User: The target is a cyclophilin-like domain-containing protein from Alphaproteobacteria, possibly just one domain of it.

Target sequence: MGSAGCGRAEPSDTPAKADATPPDVGKNRRPTVSTIEIVSGDRRWTARIDDTPAARDFLAQLPLKLTLKDFGGNEKIADLPRRLTREGAPDAITPRAGDVAFYAPWGNLAIFYGHGHHSPGLVPLGRIEGDVSALAGGRPVTVSIDRAATGG

Starting minibinder, 65 residues: LKKNLTKKEYDKYLEALLNSPYGDEFIDYFKEKAGDEYGGASLSEKQWKKIAKIMVEFIELKKKQ

Modelled complex:
């Protein structure tokens, strides 16, 4: 007993797309660490960026070109174009050399090259990997900041 | 508005002001009044108290508008 066949639209079945993974994606591991590059002339710093609401707001503003000014002898600061959320941020932190942070009261990006004091309103964003001593000193530093390329 | 805020009051009012529609304007006002010596996190008690006075002044100006 034959059954009615369709036309020639069936000679070679392509694999169905029905094997797509469900939209429910478990968090096995963070698939990538967000990394930025901070460049000034021939100097380059790489920073690891936290996966927090504030850090995501920060990354969404990149690329940036900022003139970092010295503050307090332990940090370089520059205004961000847009404030970051403080959602989920700790009430305060005590910054250390290498910290990348947002000072919420003034809307400033802050990059620490020395220790600071317990500081309400200072929102952690990440940390510079490696030496930050080239950021020390009273001279302003003009930097370009962008997400790091993920190897080719 | 109080002229001598506690640290807790300062934090609360500053947070509210900076999250308001006037936040960016206040930052500009503050920079004009105080220059670049403020705006970082490493503030002494004297420094945040000076910021508090400038903040109160700004709020009073906006109330008159």

What is the site like?

Expert: Target strands supply F71, N74, E75, Y103, N108 and L122, while loops contribute R86, P105 and W106. The binder lays a loop across the strands and sets its first two helices against the target loops. Every structure here is a model of the two proteins together, and every binding outcome is predicted from those models rather than measured.

User: What happens with the swap G40D in the binder loop?

Expert: Computed binding goes down. Binder G40 lightly brushes target F71, E75, I77, Y103, W106 and N108, whereas the aspartate candidate cannot be placed reliably. There is probably little room for a side chain, and a negative charge near target E75 may add to the difficulty.

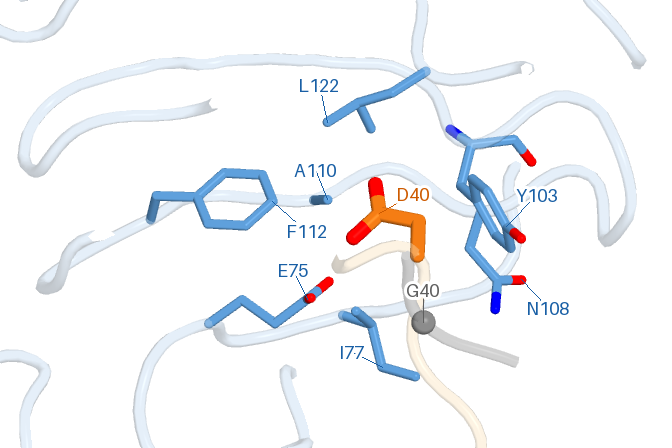
G40D is overlaid on the earlier pose, with the old residue in gray, the new side chain in orange and target residues, including E75, Y103 and N108, in blue. These views use one predicted model apiece and draw its polar contacts as dashes; the discussion ignores those that don't recur across predictions.

User: And D24Q, in the binder's second helix?

Expert: Predicted affinity is about the same. Binder D24 has no lasting contact with the target, and glutamine only grazes target R83, apparently too lightly to matter. The starting design remains the parent, meaning the best design so far, against which each candidate is compared.

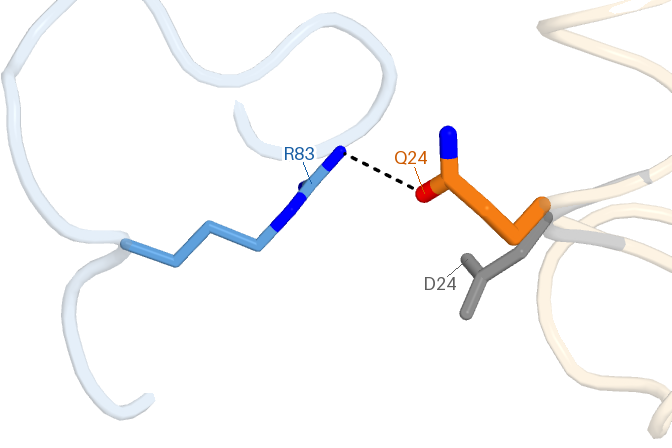
D24Q is shown beside target R83, with the old binder overlaid on the new pose.

User: How does G40Y fare?

Expert: The calculation disfavors it. The glycine's light contacts again give way to an uncertain placement. Since both an acid and an uncharged aromatic fare poorly, the likely shared problem is space, or a backbone shape that glycine adopts more easily.

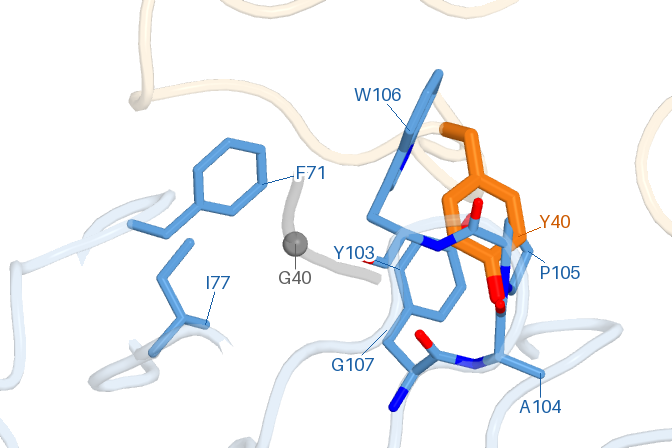
G40Y is overlaid on the earlier pose near target F71, I77, Y103 and W106.

User: What about E15I, in the first helix?

Expert: Predicted affinity is higher, and this candidate becomes the parent. Binder E15 forms a salt bridge with target R86, while isoleucine instead rests against target D91 and P120. Binder N19 also gains a hydrogen bond to target R86, and binder K31 settles against target W106. A branched hydrocarbon suits a proline ring, and removing an acid near target D91 may ease repulsion.

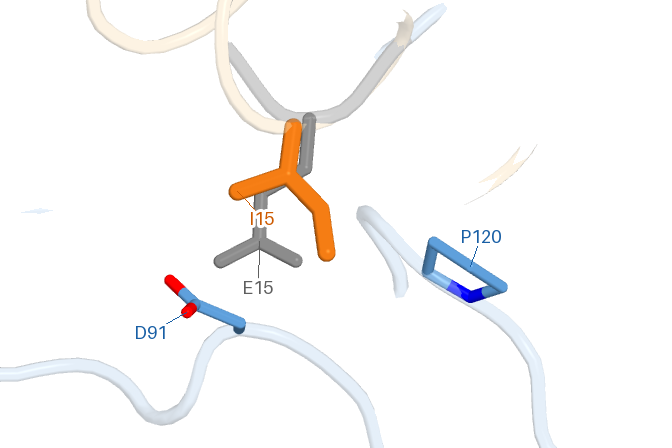
E15I appears with target D91 and P120, with the old binder overlaid on the new pose.

User: What does A41L do in the loop?

Expert: Computed binding goes down sharply. Binder A41 hydrogen-bonds through its backbone to target E75 and nestles against target Y103 and L122. With leucine, the model finds no dependable arrangement, suggesting that this recess fits a methyl group and little more.

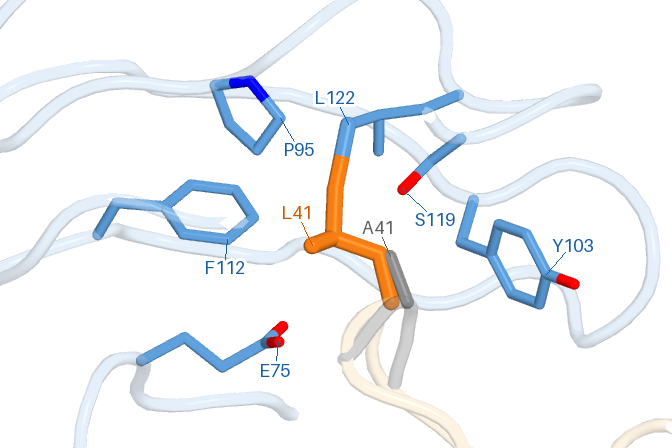
A41L is shown among target E75, Y103, F112 and L122.

User: And nearby, L43P?

Expert: It is inferior by the score. Proline lies against target F71 just as leucine does, but neighboring binder S42 loses its side-chain hydrogen bonds to target N74 and E75. Binder S42 and the backbone of binder A41 gain bonds to target S119. Proline's rigid ring probably reshapes the loop, and the new bonds seem not to compensate.

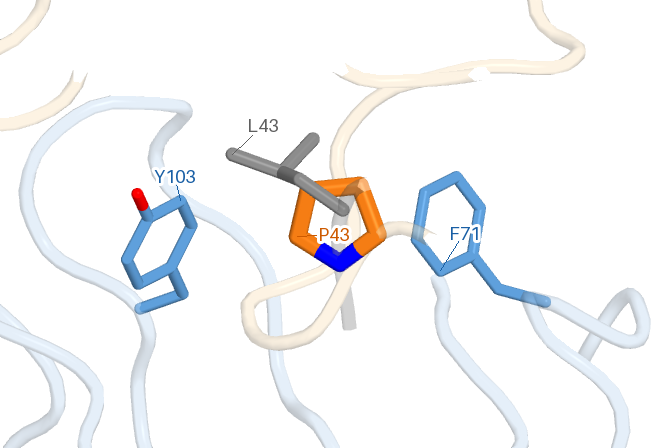
L43P is shown with target F71 and Y103.

User: How about D36Y, earlier in that loop?

Expert: Computed binding is essentially unchanged, so the swap is not kept. Binder D36 only skims target K69, whereas tyrosine leans on target I77 and W106. An aromatic ring suits those nonpolar neighbors, but the added contact brings no clear predicted benefit.

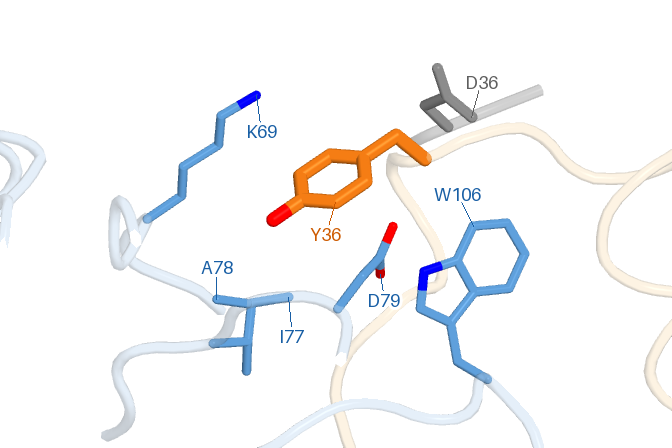
D36Y appears near target K69, I77, D79 and W106.

User: What comes of N19D in the first helix?

Expert: The calculation has no real preference, and the parent keeps its asparagine. The hydrogen bond from binder N19 to target R86 becomes a salt bridge. The extra attraction may be offset by the cost of drawing a charged group out of water.

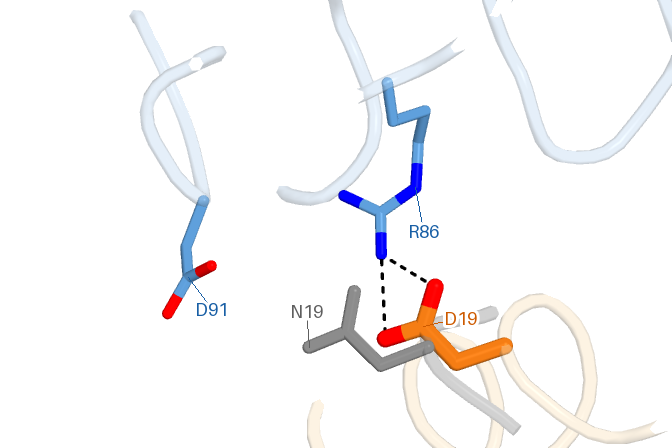
N19D is shown beside target R86 and D91.

User: And D28Y in the second helix?

Expert: Predicted affinity holds about level, and the parent stays. Binder D28 makes a salt bridge with target R83, while tyrosine finds no consistent partner on the target. In this candidate, at least, the bridge appears dispensable.

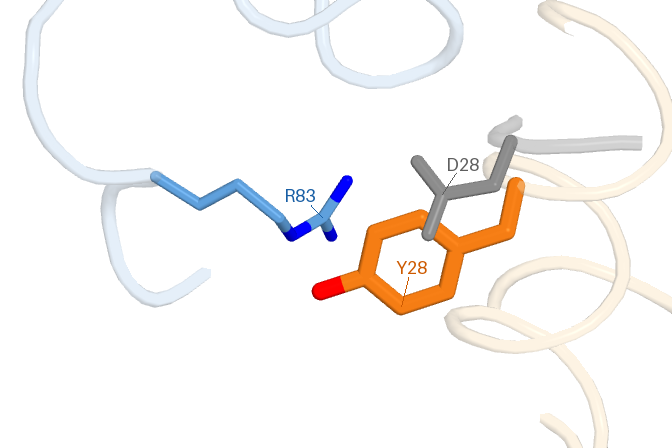
D28Y is shown with target R83.

User: What if the parent takes I15N?

Expert: Predicted affinity is lower. Asparagine still meets target D91 but gives up the isoleucine's contact with target P120, and binder L14 no longer rests on target P105. Isoleucine thus outranks both glutamate and asparagine, which suggests that nonpolar packing matters here beyond simply removing a charge.

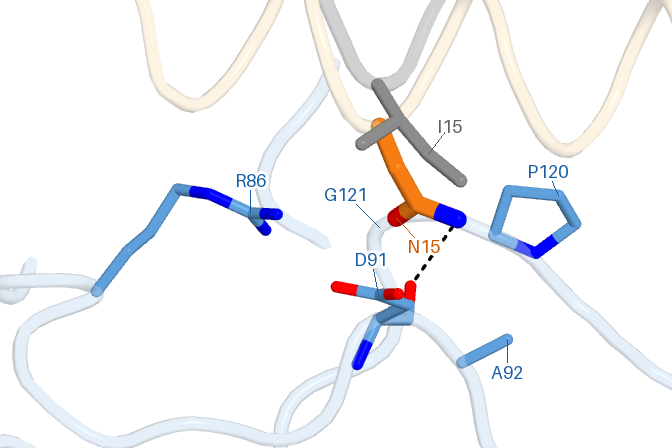
I15N appears with target R86, D91 and P120.

User: What is the effect of E37A in the loop?

Expert: Computed binding goes up, making E15I/E37A the parent. Binder E37 just brushes target F71, and alanine lightly touches both target F71 and W106. Such faint contacts do not explain the gain well, though a small neutral residue may be easier than an acid to accommodate near these rings.

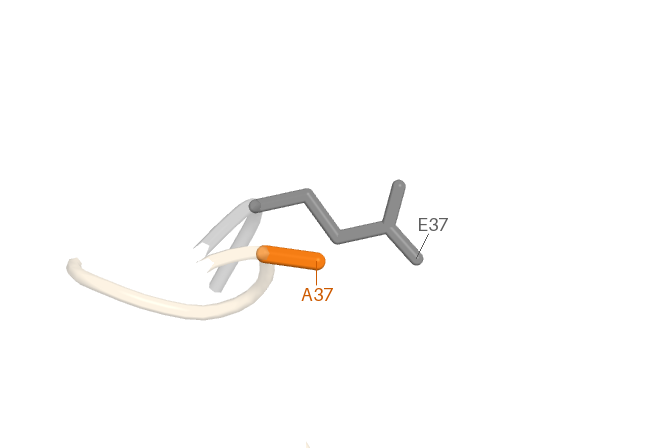
E37A is shown with no target residue close enough to be drawn.

User: How does L18W fare in the first helix?

Expert: It is strongly disfavored by the calculation. Binder L18 sits against target R86 and P105, and tryptophan keeps both while adding target A104. Binder F26 and I51 come against target W106, but binder K31 loses both its packing there and its hydrogen bond to that residue's backbone. The bulky ring may shift the helices into a poorer fit despite the new contacts.

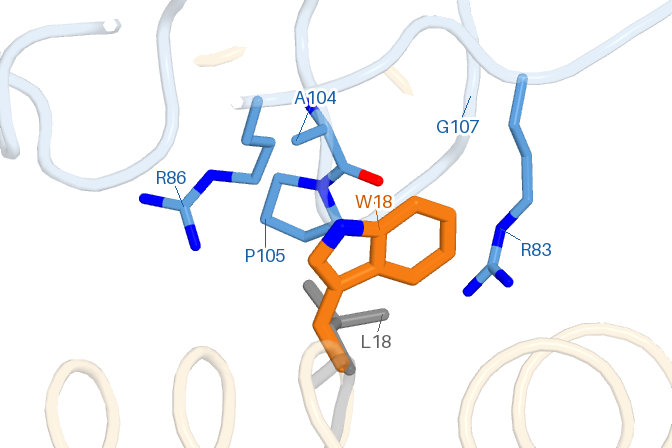
L18W appears near target R86, A104 and P105, with the old binder overlaid on the new pose.

User: What about A41F?

Expert: Predicted affinity is far lower. In place of alanine's backbone bond to target E75 and its fit against target Y103 and L122, there is no trustworthy placement of the binder. Leucine and phenylalanine are both nonpolar like alanine, so size is the likely obstacle.

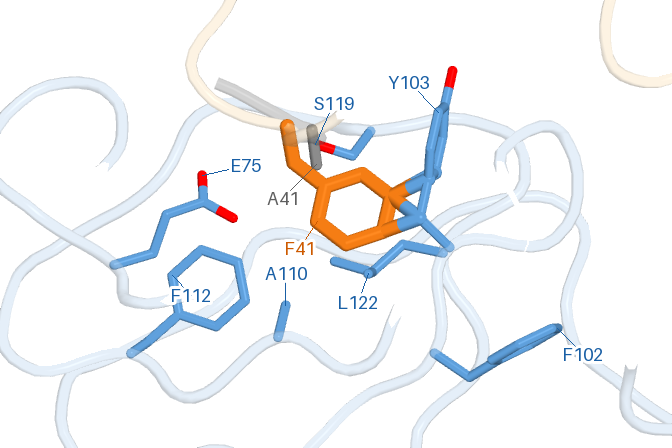
A41F is shown among target E75, Y103, F112 and L122.

User: And next door, S42W?

Expert: This candidate is far inferior by the score. Tryptophan keeps the backbone bond to target E75 and reaches target G72 and H117, but the serine's side-chain bonds to target N74 and E75 disappear. Binder A41 trades target Y103 for F112 and gains a backbone bond to target S119. Hydrogen bonds from binder G39 to target N108 and from binder N19 to target R86 are also lost. The small hydroxyl probably helps hold the loop in a position that a large ring disturbs.

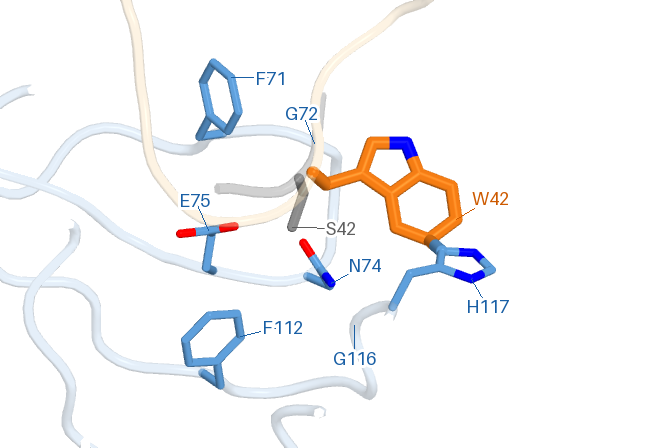
S42W appears with target G72, N74, E75 and H117.

User: What does D28Q do?

Expert: Computed binding goes down steeply. The salt bridge to target R83 is lost, and glutamine makes no stable target contact. Yet D28Y loses the same bridge with little effect, albeit in the parent before E37A, so the contacts alone do not account for this drop.

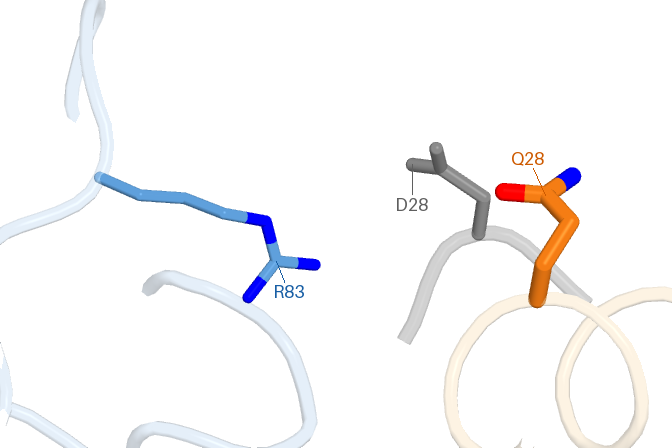
D28Q is shown beside target R83.

User: And F26L in the second helix?

Expert: The calculation strongly favors it, and it becomes the parent. Neither phenylalanine nor leucine has a persistent target contact in this comparison. Elsewhere, binder G35 gains a backbone hydrogen bond to target W106, and binder I51, in the third helix, settles against the same tryptophan. Binder K31 also ends up near the like charge of target R83, normally a drawback. The benefit is probably indirect, with leucine perhaps letting the helices fit more closely around target W106.

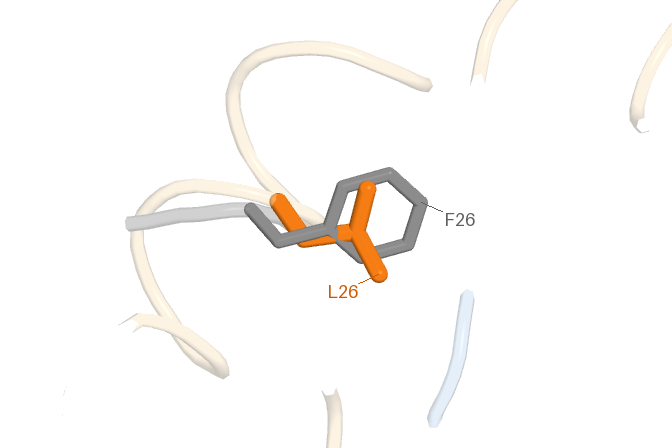
F26L is shown with no target residue near enough to be drawn.

User: Which design is best overall?

Expert: It is E15I/F26L/E37A, with far higher predicted affinity than the start and a confidently modeled interface.

Final sequence: LKKNLTKKEYDKYLIALLNSPYGDELIDYFKEKAGDAYGGASLSEKQWKKIAKIMVEFIELKKKQ

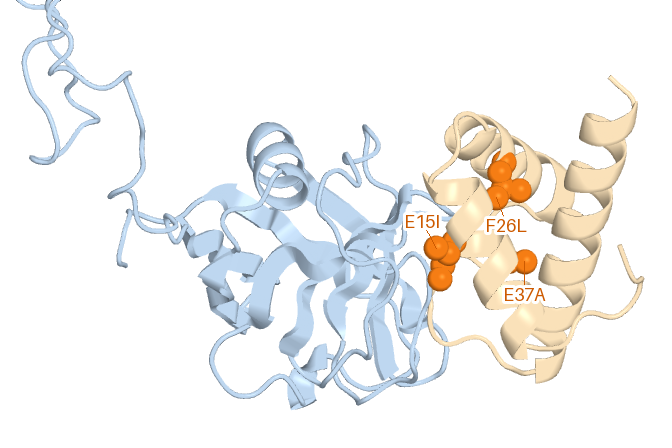
The whole final complex shows the target in pale blue and the binder in pale orange, with the side chains changed by E15I/F26L/E37A as orange spheres.

User: What does this target want from a binder?

Expert: The predictions favor a closely fitting loop on the target strands. Binder G39 bonds through its backbone to target N108, position 40 stays glycine, and binder A41 fits against target Y103 and L122. Binder S42 offers a small hydroxyl to target N74 and E75, and binder L43 covers target F71.

They also favor nonpolar packing on the target loops, with binder L14, I15 and L18 over the patch around target P105 and P120, and binder I27, F30, K31, Y38 and I51 around target W106. Polar partners complete the modeled interface: binder N19 meets target R86, binder D24 and D28 pair with target R83, and binder K31 pairs with target D79. Leucine at binder position 26 and alanine at 37 are preferred despite little direct contact.

In the binder, the calculations argue against added bulk at 40 and 41, tryptophan at 18 or 42, proline at 43, glutamate or asparagine at 15, and glutamine at 28.